Antibody Fv design against valyl-tRNA synthetase

The starting design was an antibody Fv that sat against a largely helical surface of valyl-tRNA synthetase from Actinomycetes, held mostly by its heavy-chain loops. All structures and binding effects here were computed, not measured.

Target, possibly a single domain: MSFQAYLDTIEEKTGLTPRQLIEIAQSRGYDDASVKAGVILDWLKADYGLGRGHGMALVHVIKRGPQIDAKHVGTTGSHSDESDVLWLDGKATKPA

Starting design: VH: QVELVQSGAEVKKPGESLKISCKGSGYLSDFDSIGWVRQAPGKGLEWMGEINPGFDVDEYSPSFQGQVTISADKSISTAYLQWSSLKASDTAMYYCARWDLYYSSYQYWGQGTLVTVSS VL: DIALTQPASVSGSPGQSITISCTGTSSDIGTHNDVSWYQQHPGKAPKLMIYEVSKRPSGVSNRFSGSKSGNTASLTISGLQAEDEADYYCSSFDDEDDTWVFGGGTKLTVL

Modelled complex:
């Protein structure tokens, strides 16, 4: 499952867009560099039922933002992601 | 190119400790987890657990929780699998593999480390 | 903790098509689209053949295809060749245990 597909599945499971979840995380201070990923993962599991696979995708966006590293995009050859920037504003609003 | 190079084969006795290694090369993103997979002689693949060194997060299969320790040293791009007290049933091939978020799978595999535990 | 169920063995003749099944539950294959298939020749590390249910990595023959329906994923190998003789494993993430799981493996014999 590509990175964007993980985010889309998170929306399906939670009913919240990735941006809404990120804003909640920011309100809890989870974008602070001192907050460990495990704390965020525990919160996502407890409050939203998200497992580690999906949770790590959100941790990335919370900590690093929506920009995909160009090296990462090119490391695996055939990659299904169409953009260097992740879409956070919900599946219904995703550009075509 | 990503390569995973594992430490050499081990012959041990029950009760001994062991730490085997998996050294990666090439670019590793914060999302790349290193997983450990056991394959007992003549048996299938068993996921043991993983570590994400970029975020210092690990996870264990329930079957292996408390049985092994998975760790990493990010400064030398190396992951470890460690036993404090080996059992004969730990005799197996142990693979490390790099989980790739864009493939949602283990794309890159080490060559394996054969661990033999016998009295 | 529920393993993915595969047949222990399958066989086919050169040129035939075969299908290997991988049955899980609603907590793994049923809810995830990260099903992968790995080929393992004797003495070798596994090699990724299929990812995201049906996609092939670069360099994998289009004779290999994957699909899923409900809780069951399938690997189909068409135009069987001798080098296809190997063990095949499926995998999926499992929400119940929050872990990756492998199938038990299928030995493919090319007769």
């Amino acid at each position: 499952m590509s990175f964007q597909a993980y985010l889309d599945t998170i929306e399906e499971k939670t009913g919240l867009t990735p941006r809404q979840l990120i804003e909640i995380a920011q309100s809890r201070g989870y974008d602070d560099a001192s907050v460990k990923a495990g704390v965020i993962l525990d919160w996502l599991k407890a409050d939203y039922g998200l497992g580690r696979g999906h949770g790590m995708a959100l941790v990335h966006v919370i900590k690093r933002g929506p920009q995909i590293d160009a090296k990462h995009v090119g490391t695996t050859g055939s990659h299904s992601d169409e953009s260097d920037v992740l879409w956070l504003d919900g599946k219904a609003t995703k550009p075509a | 190119q990503v390569e995973l190079v594992q430490s050499g084969a081990e012959v041990k006795k029950p009760g001994e400790s062991l730490k085997i290694s998996c050294k990666g090369s090439g670019y590793l993103s914060d999302f790349d987890s290193i997983g450990w997979v056991r394959q007992a002689p003549g048996k299938g693949l068993e996921w043991m657990g993983e570590i994400n060194p970029g975020f210092d997060v690990d996870e264990y299969s329930p079957s292996f929780q408390g049985q092994v320790t998975i760790s990493a040293d990010k400064s030398i791009s190396t992951a470890y699998l460690q036993w404090s007290s080996l059992k004969a049933s730990d005799t197996a091939m142990y693979y490390c593999a790099r989980w790739d978020l864009y493939y949602s799978s283990y794309q890159y595999w080490g060559q394996g480390t054969l661990v033999t535990v016998s009295s | 903790d529920i393993a993915l169920t595969q047949p222990a063995s399958v066989s086919g003749s050169p040129g035939q098509s075969i299908t290997i099944s991988c049955t899980g539950t609603s907590s793994d294959i049923g809810t995830h689209n990260d099903v992968s298939w790995y080929q393992q020749h004797p003495g070798k590390a596994p090699k990724l053949m299929i990812y995201e249910v049906s996609k092939r990595p670069s360099g994998v023959s289009n004779r290999f295809s994957g699909s899923k329906s409900g809780n069951t994923a399938s690997l189909t190998i068409s135009g069987l060749q001798a080098e296809d003789e190997a063990d095949y494993y499926c995998s999926s993430f499992d929400d119940e245990d929050d872990t990756w799981v492998f199938g038990g493996g299928t030995k493919l014999t090319v007769l």

The prefixes H: and L: mark the binder's heavy and light chains, and unprefixed residues belong to the target. Numbering is sequential along each chain.

H:F31 in CDR-H1 and H:F55 in CDR-H2 covered a partly hydrophobic patch around M56, while H:L101 and H:Y102 in CDR-H3 lay against F3. Around them, salt bridges joined H:D30 to R64, H:E50 to R52 and L:D95 to K13.

In trial 1, the sequence containing H:N52L was predicted to bind more loosely than the start and was dropped. The CDR-H2 asparagine had only grazed R52 and M56. The variant could not be placed reliably, so contacts did not explain the loss.

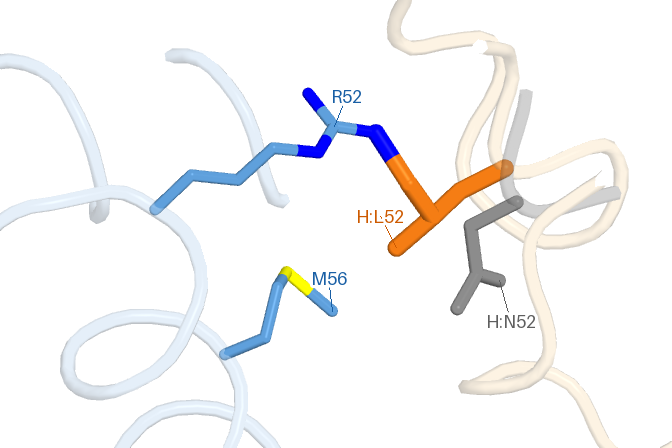
H:N52L near R52 and M56, with the old side chain gray, the new one orange and target residues blue. Throughout, dashed lines are the polar contacts of just the one model drawn; the text goes by what most predictions agree on, which may be fewer bonds.

With H:D100N + L:F93Y in trial 2, predicted affinity stayed about where it was, and neither change was kept. Position H:100 remained marginally in contact with H72. The new CDR-L3 tyrosine hydrogen-bonded to the G53 backbone, but H:F31 lost M56 and A57, which may have offset the gain.

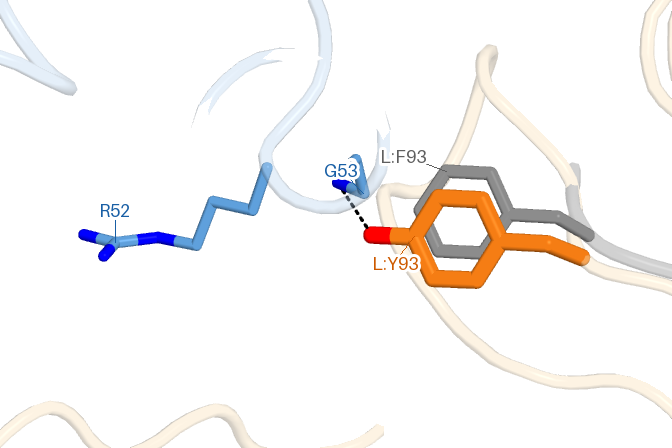
L:F93Y beside R52 and G53.

In trial 3, H:F31L + H:S33Y + H:F55Y was predicted to be highly beneficial for binding and became the best design so far. The binder shifted on the target. H:L31 kept F3, M56 and H60 while exchanging A57 for V73, and H:Y33 only brushed R52 and M56. H:Y55 stayed against A37, M56 and K63, gave up V59 and R64, and hydrogen-bonded to H60. Tyrosine plausibly suited this patch by offering a ring to the nonpolar side chains and a hydroxyl to the histidine, though no change could be credited individually.

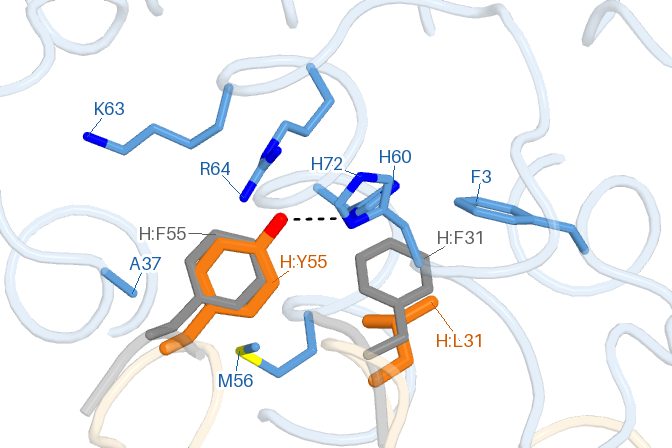
H:F55Y and H:F31L among F3, A37, M56, H60 and K63.

The modeled complex in trial 4 suggested that H:Y102F left binding essentially unchanged, and tyrosine was retained. Both residues made a backbone hydrogen bond with M1, while the ring's contact moved from H79 to S80. The hydroxyl appeared to contribute little in this design.

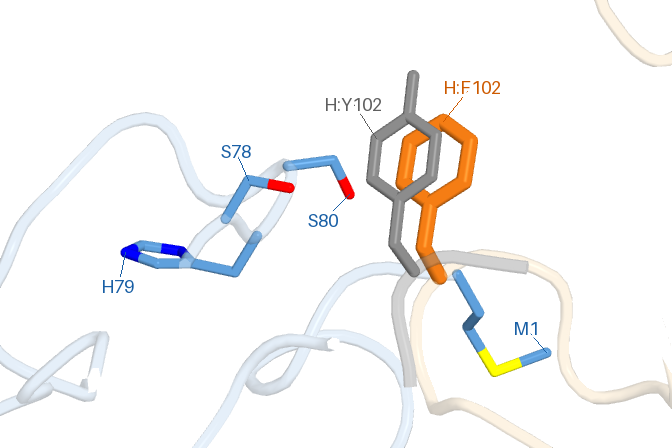
H:Y102F with M1, S78, H79 and S80.

In trial 5, the modeled interaction of the H:E50T + H:Y55T + H:S104F variant lost a great deal of strength against the best design so far, and it was discarded. The changes removed the carboxylate paired with R52, the ring over M56 and H60, and the serine that hydrogen-bonded to Y6. Any of these could have mattered, and the variant's placement was too uncertain to describe new contacts.

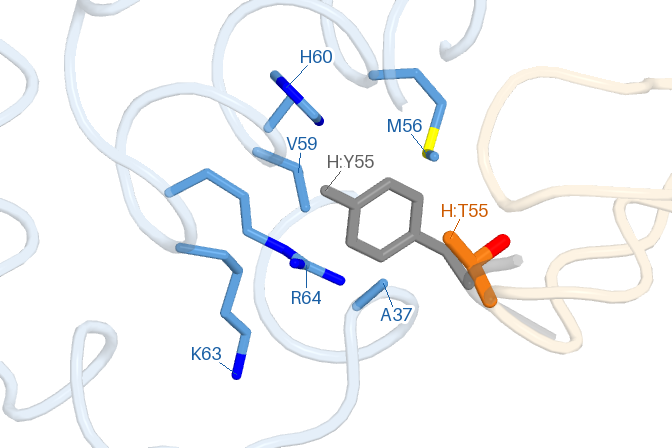
H:Y55T laid onto the earlier design's pose, near A37, M56, H60 and K63.

In trial 6, H:Y33P + L:H32D probably left the binder binding far less tightly, and the pair was rejected. The pose moved, position H:33 lost its light contact with R52 and M56, and H:S29 came away from H72, V73 and G74. In CDR-L1, the histidine had skimmed H54, whereas the aspartate skimmed T9 and K13. Proline restricts the backbone and may have distorted CDR-H1, although it was not tested alone.

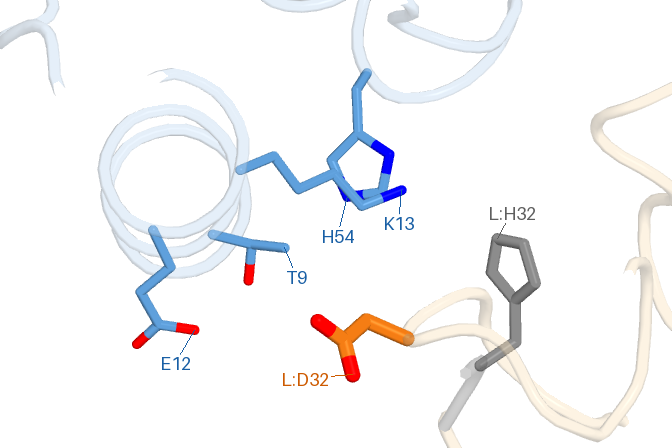
L:H32D near T9, E12, K13 and H54.

The sequence containing H:S29G, in trial 7, was predicted to bind about as tightly as the best design so far and was not adopted. Glycine gave up the serine's packing along H72 to G74 and its hydrogen bond to the G74 backbone. Nearby, H:Y27 picked up G74 and hydrogen-bonded to T75, perhaps compensating.

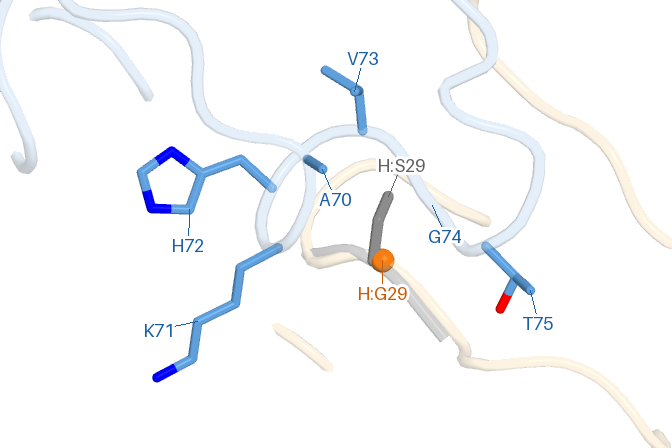
H:S29G beside the target stretch from A70 to T75.

With H:D100E in trial 8, predicted affinity rose, and the change was carried forward. The CDR-H3 aspartate had hydrogen-bonded to T75, while the longer glutamate kept the charge but had no consistent partner on the target. Elsewhere, H:N52 settled against M56, but H:W99 lost Y6 and H:L101 lost a backbone bond to M1. These contacts did not readily explain the improvement.

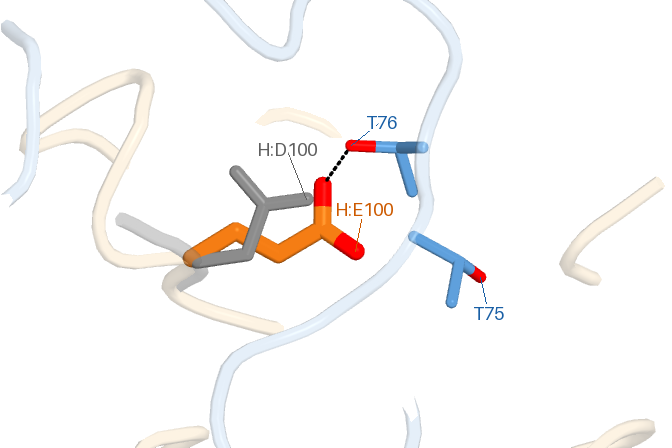
H:D100E near T75 and T76.

Trial 9 repeated H:Y102F on this new design, where it was computed to be detrimental to binding and was dropped. The tyrosine now lay against S2, F3 and H79 and hydrogen-bonded to D81. Phenylalanine kept the backbone bond with M1 but moved to S78 and S80. The D81 bond had been absent in trial 4, which could explain why removing the hydroxyl now carried a cost.

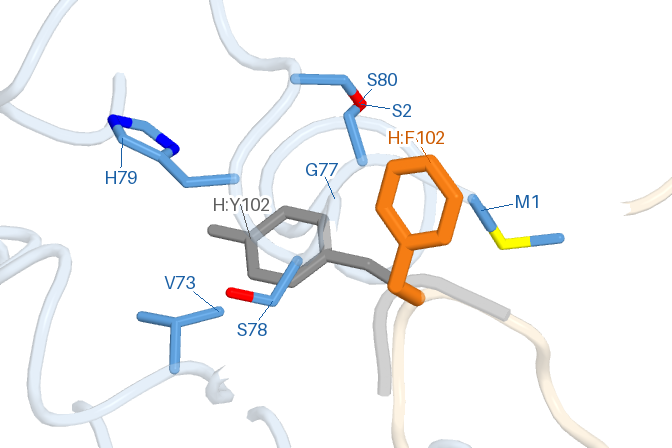
H:Y102F with M1, S2, S78, H79 and S80.

The modeled complex in trial 10 suggested that H:N52Q greatly loosened binding, so asparagine stayed. It had rested against M56, whereas glutamine found no lasting contact, and H:D30 and H:L31 lost their packing with H72 and V73, respectively. Since leucine had also fared poorly, this position may have had little room for a larger side chain, even one with the same amide.

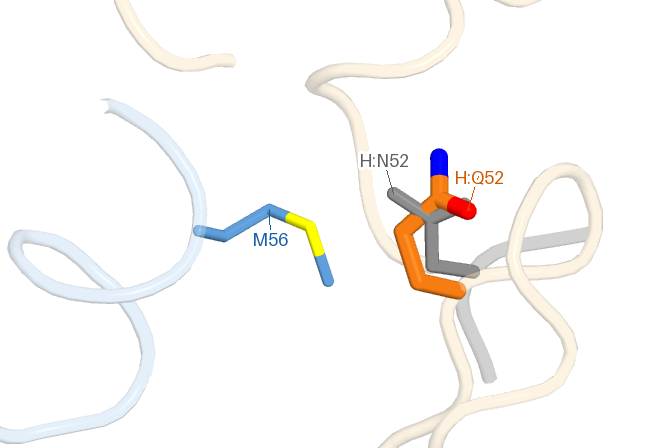
H:N52Q beside M56.

In trial 11, the predicted interaction of the H:S104P + L:H32D variant gained strength over the best design so far, and both changes were kept. L:D32 formed a salt bridge with K13, which the histidine had hardly reached, putting another acid beside the lysine paired with L:D95. Proline gave up the serine's hydrogen bond to Y6, but H:L101 gained A57, and H:Y102 gained H72 and a backbone hydrogen bond to H79. Charge pairing and a stiffer CDR-H3 were both plausible causes. Neither was isolated, and the same aspartate had made no salt bridge in trial 6.

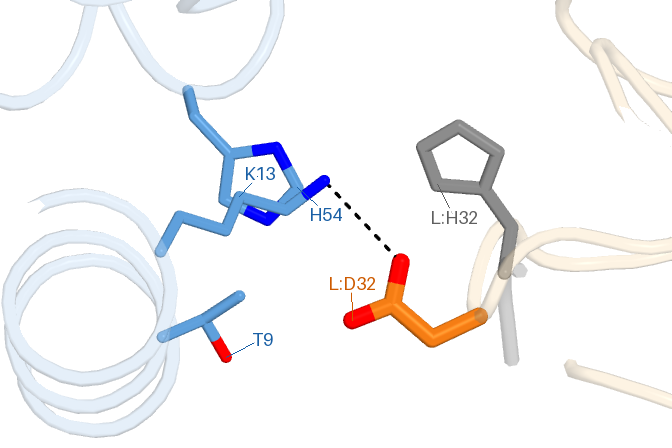
L:H32D with T9, K13 and H54.

Tried again in trial 12, H:Y102F probably left the binder binding less tightly and was not kept. Phenylalanine preserved most of the ring's packing but lost S80 and the hydrogen bond to D81. The framework residue L:Y51 also lost its hold on H79. As in trial 9, the hydroxyl seemed valuable when it could reach D81.

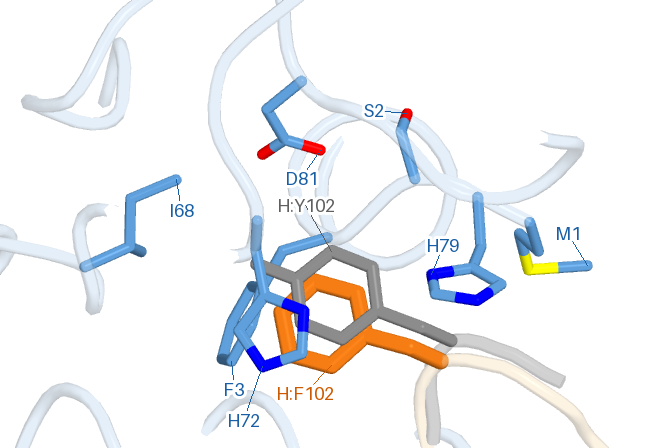
H:Y102F among M1, S2, F3, H72, H79 and D81.

In trial 13, the sequence containing H:Y102F + H:Y103N + L:F93Y was predicted to bind more loosely and was set aside. H:F102 lay against F3, Y6, A57 and H79, without the tyrosine's hydrogen bonds. Position H:103 traded packing against H79 for a hydrogen bond to S78, and L:Y93 only grazed R52, where phenylalanine had packed. The R52 salt bridge passed from H:E50 to H:E59. The result was consistent with trial 12 but did not separate the effects of the other changes.

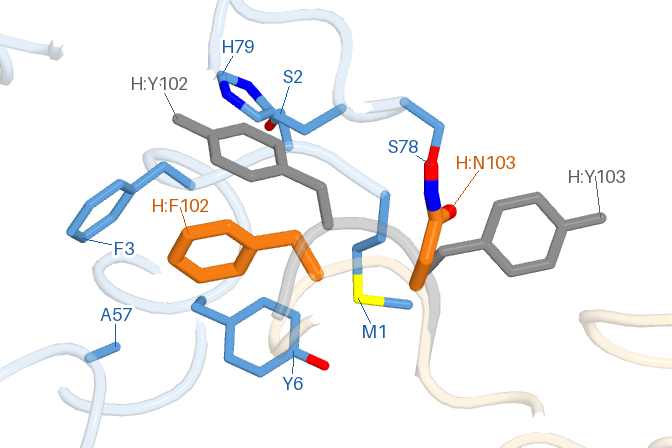
H:Y102F and H:Y103N near M1, F3, Y6, A57, S78 and H79.

With L:N33V in trial 14, computed affinity stayed roughly level, and asparagine was retained. This CDR-L1 residue had sat at the edge of H54, and valine made no regular contact. The neighboring salt bridge from L:D32 to K13 disappeared without evident cost, suggesting that it was not essential.

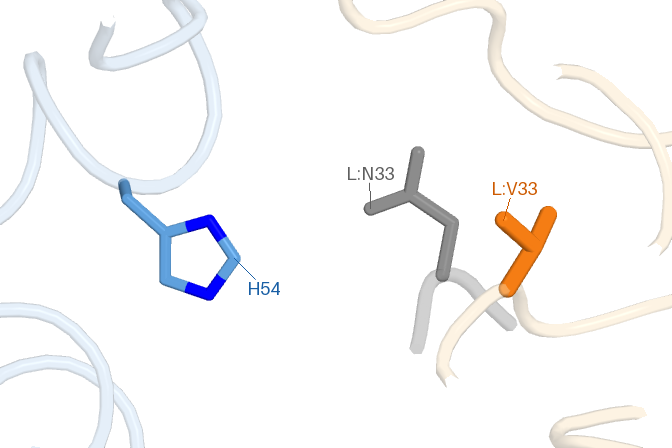
L:N33V near H54.

In trial 15, H:S29Q + H:Y102Q + H:Y103H was predicted to be detrimental to binding and was dropped. H:Q29 made fuller contact with K71 than serine had. Of the tyrosine's contacts, however, H:Q102 kept only F3 and the M1 backbone bond, while H:H103 and L:Y51 both lost H79. Removing the tyrosine rings around H79 was a likely cause, though the changes were not separated.

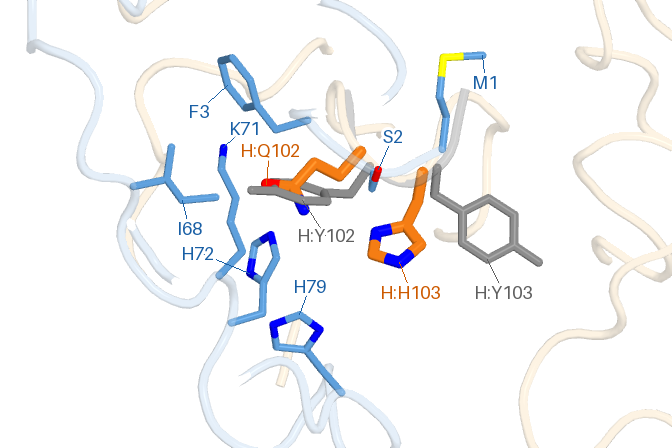
H:Y102Q and H:Y103H with M1, S2, F3, H72 and H79.

The modeled complex in trial 16 suggested that H:Y33I loosened binding sharply, and tyrosine stayed. Its contact with R52 and M56 had been faint, and isoleucine made none that persisted. H:V57 lost M56 and H:Y102 lost S2 and S80, although other contacts formed. Direct contacts did not account for so large an effect. Taken with trial 6, it suggested that the tyrosine helped support the surrounding loops.

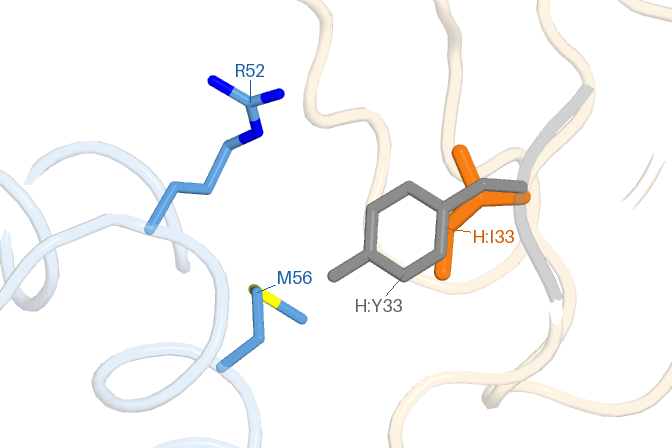
H:Y33I beside R52 and M56.

The best design overall came from trial 11 and carried H:F31L + H:S33Y + H:F55Y + H:D100E + H:S104P + L:H32D. It was predicted to bind far better than the start, with a confidently modeled interface.

Final design: VH: QVELVQSGAEVKKPGESLKISCKGSGYLSDLDYIGWVRQAPGKGLEWMGEINPGYDVDEYSPSFQGQVTISADKSISTAYLQWSSLKASDTAMYYCARWELYYPSYQYWGQGTLVTVSS VL: DIALTQPASVSGSPGQSITISCTGTSSDIGTDNDVSWYQQHPGKAPKLMIYEVSKRPSGVSNRFSGSKSGNTASLTISGLQAEDEADYYCSSFDDEDDTWVFGGGTKLTVL

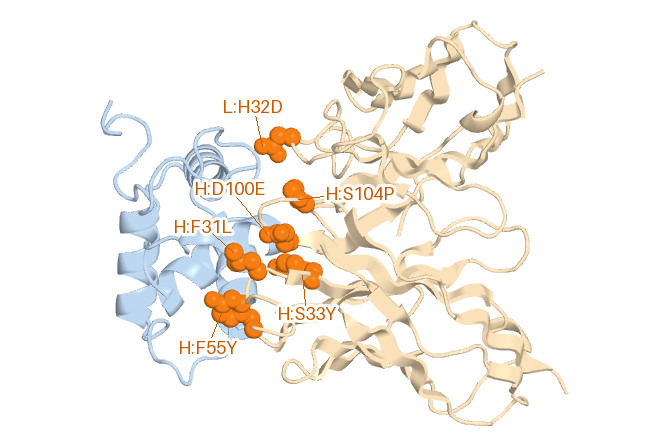
The final complex, with the target pale blue, the binder pale orange and side chains that differ from the start as orange spheres.

The predictions favored a binder that covered the target's nonpolar patches while meeting their polar edges. H:L31 and H:L101 lay against F3, and H:Y55 and H:V57 lay against A37 and M56, with the tyrosine also bonding to H60. The best-supported preference was tyrosine at H:102, whose ring sat between the target's N-terminus and the H79 loop and whose hydroxyl appeared to matter when it reached D81. H:Y103 and L:Y51 added aromatic contact with H79. Acidic side chains faced the basic residues, with H:D30 at R64, H:E50 at R52, L:D98 at K45, and L:D95 and L:D32 at K13, although the L:D32 bridge seemed dispensable.

The predictions also favored tyrosine at H:33, asparagine at H:52 and glutamate at H:100 despite little direct contact, while proline at H:104 was supported only together with L:D32. They argued against larger side chains at H:52, replacing the ring at H:33, and removing the hydroxyl or ring at H:102. Sparse contact was a poor guide to tolerance: L:N33 accepted valine with little predicted effect, whereas H:Y33I was among the most damaging changes.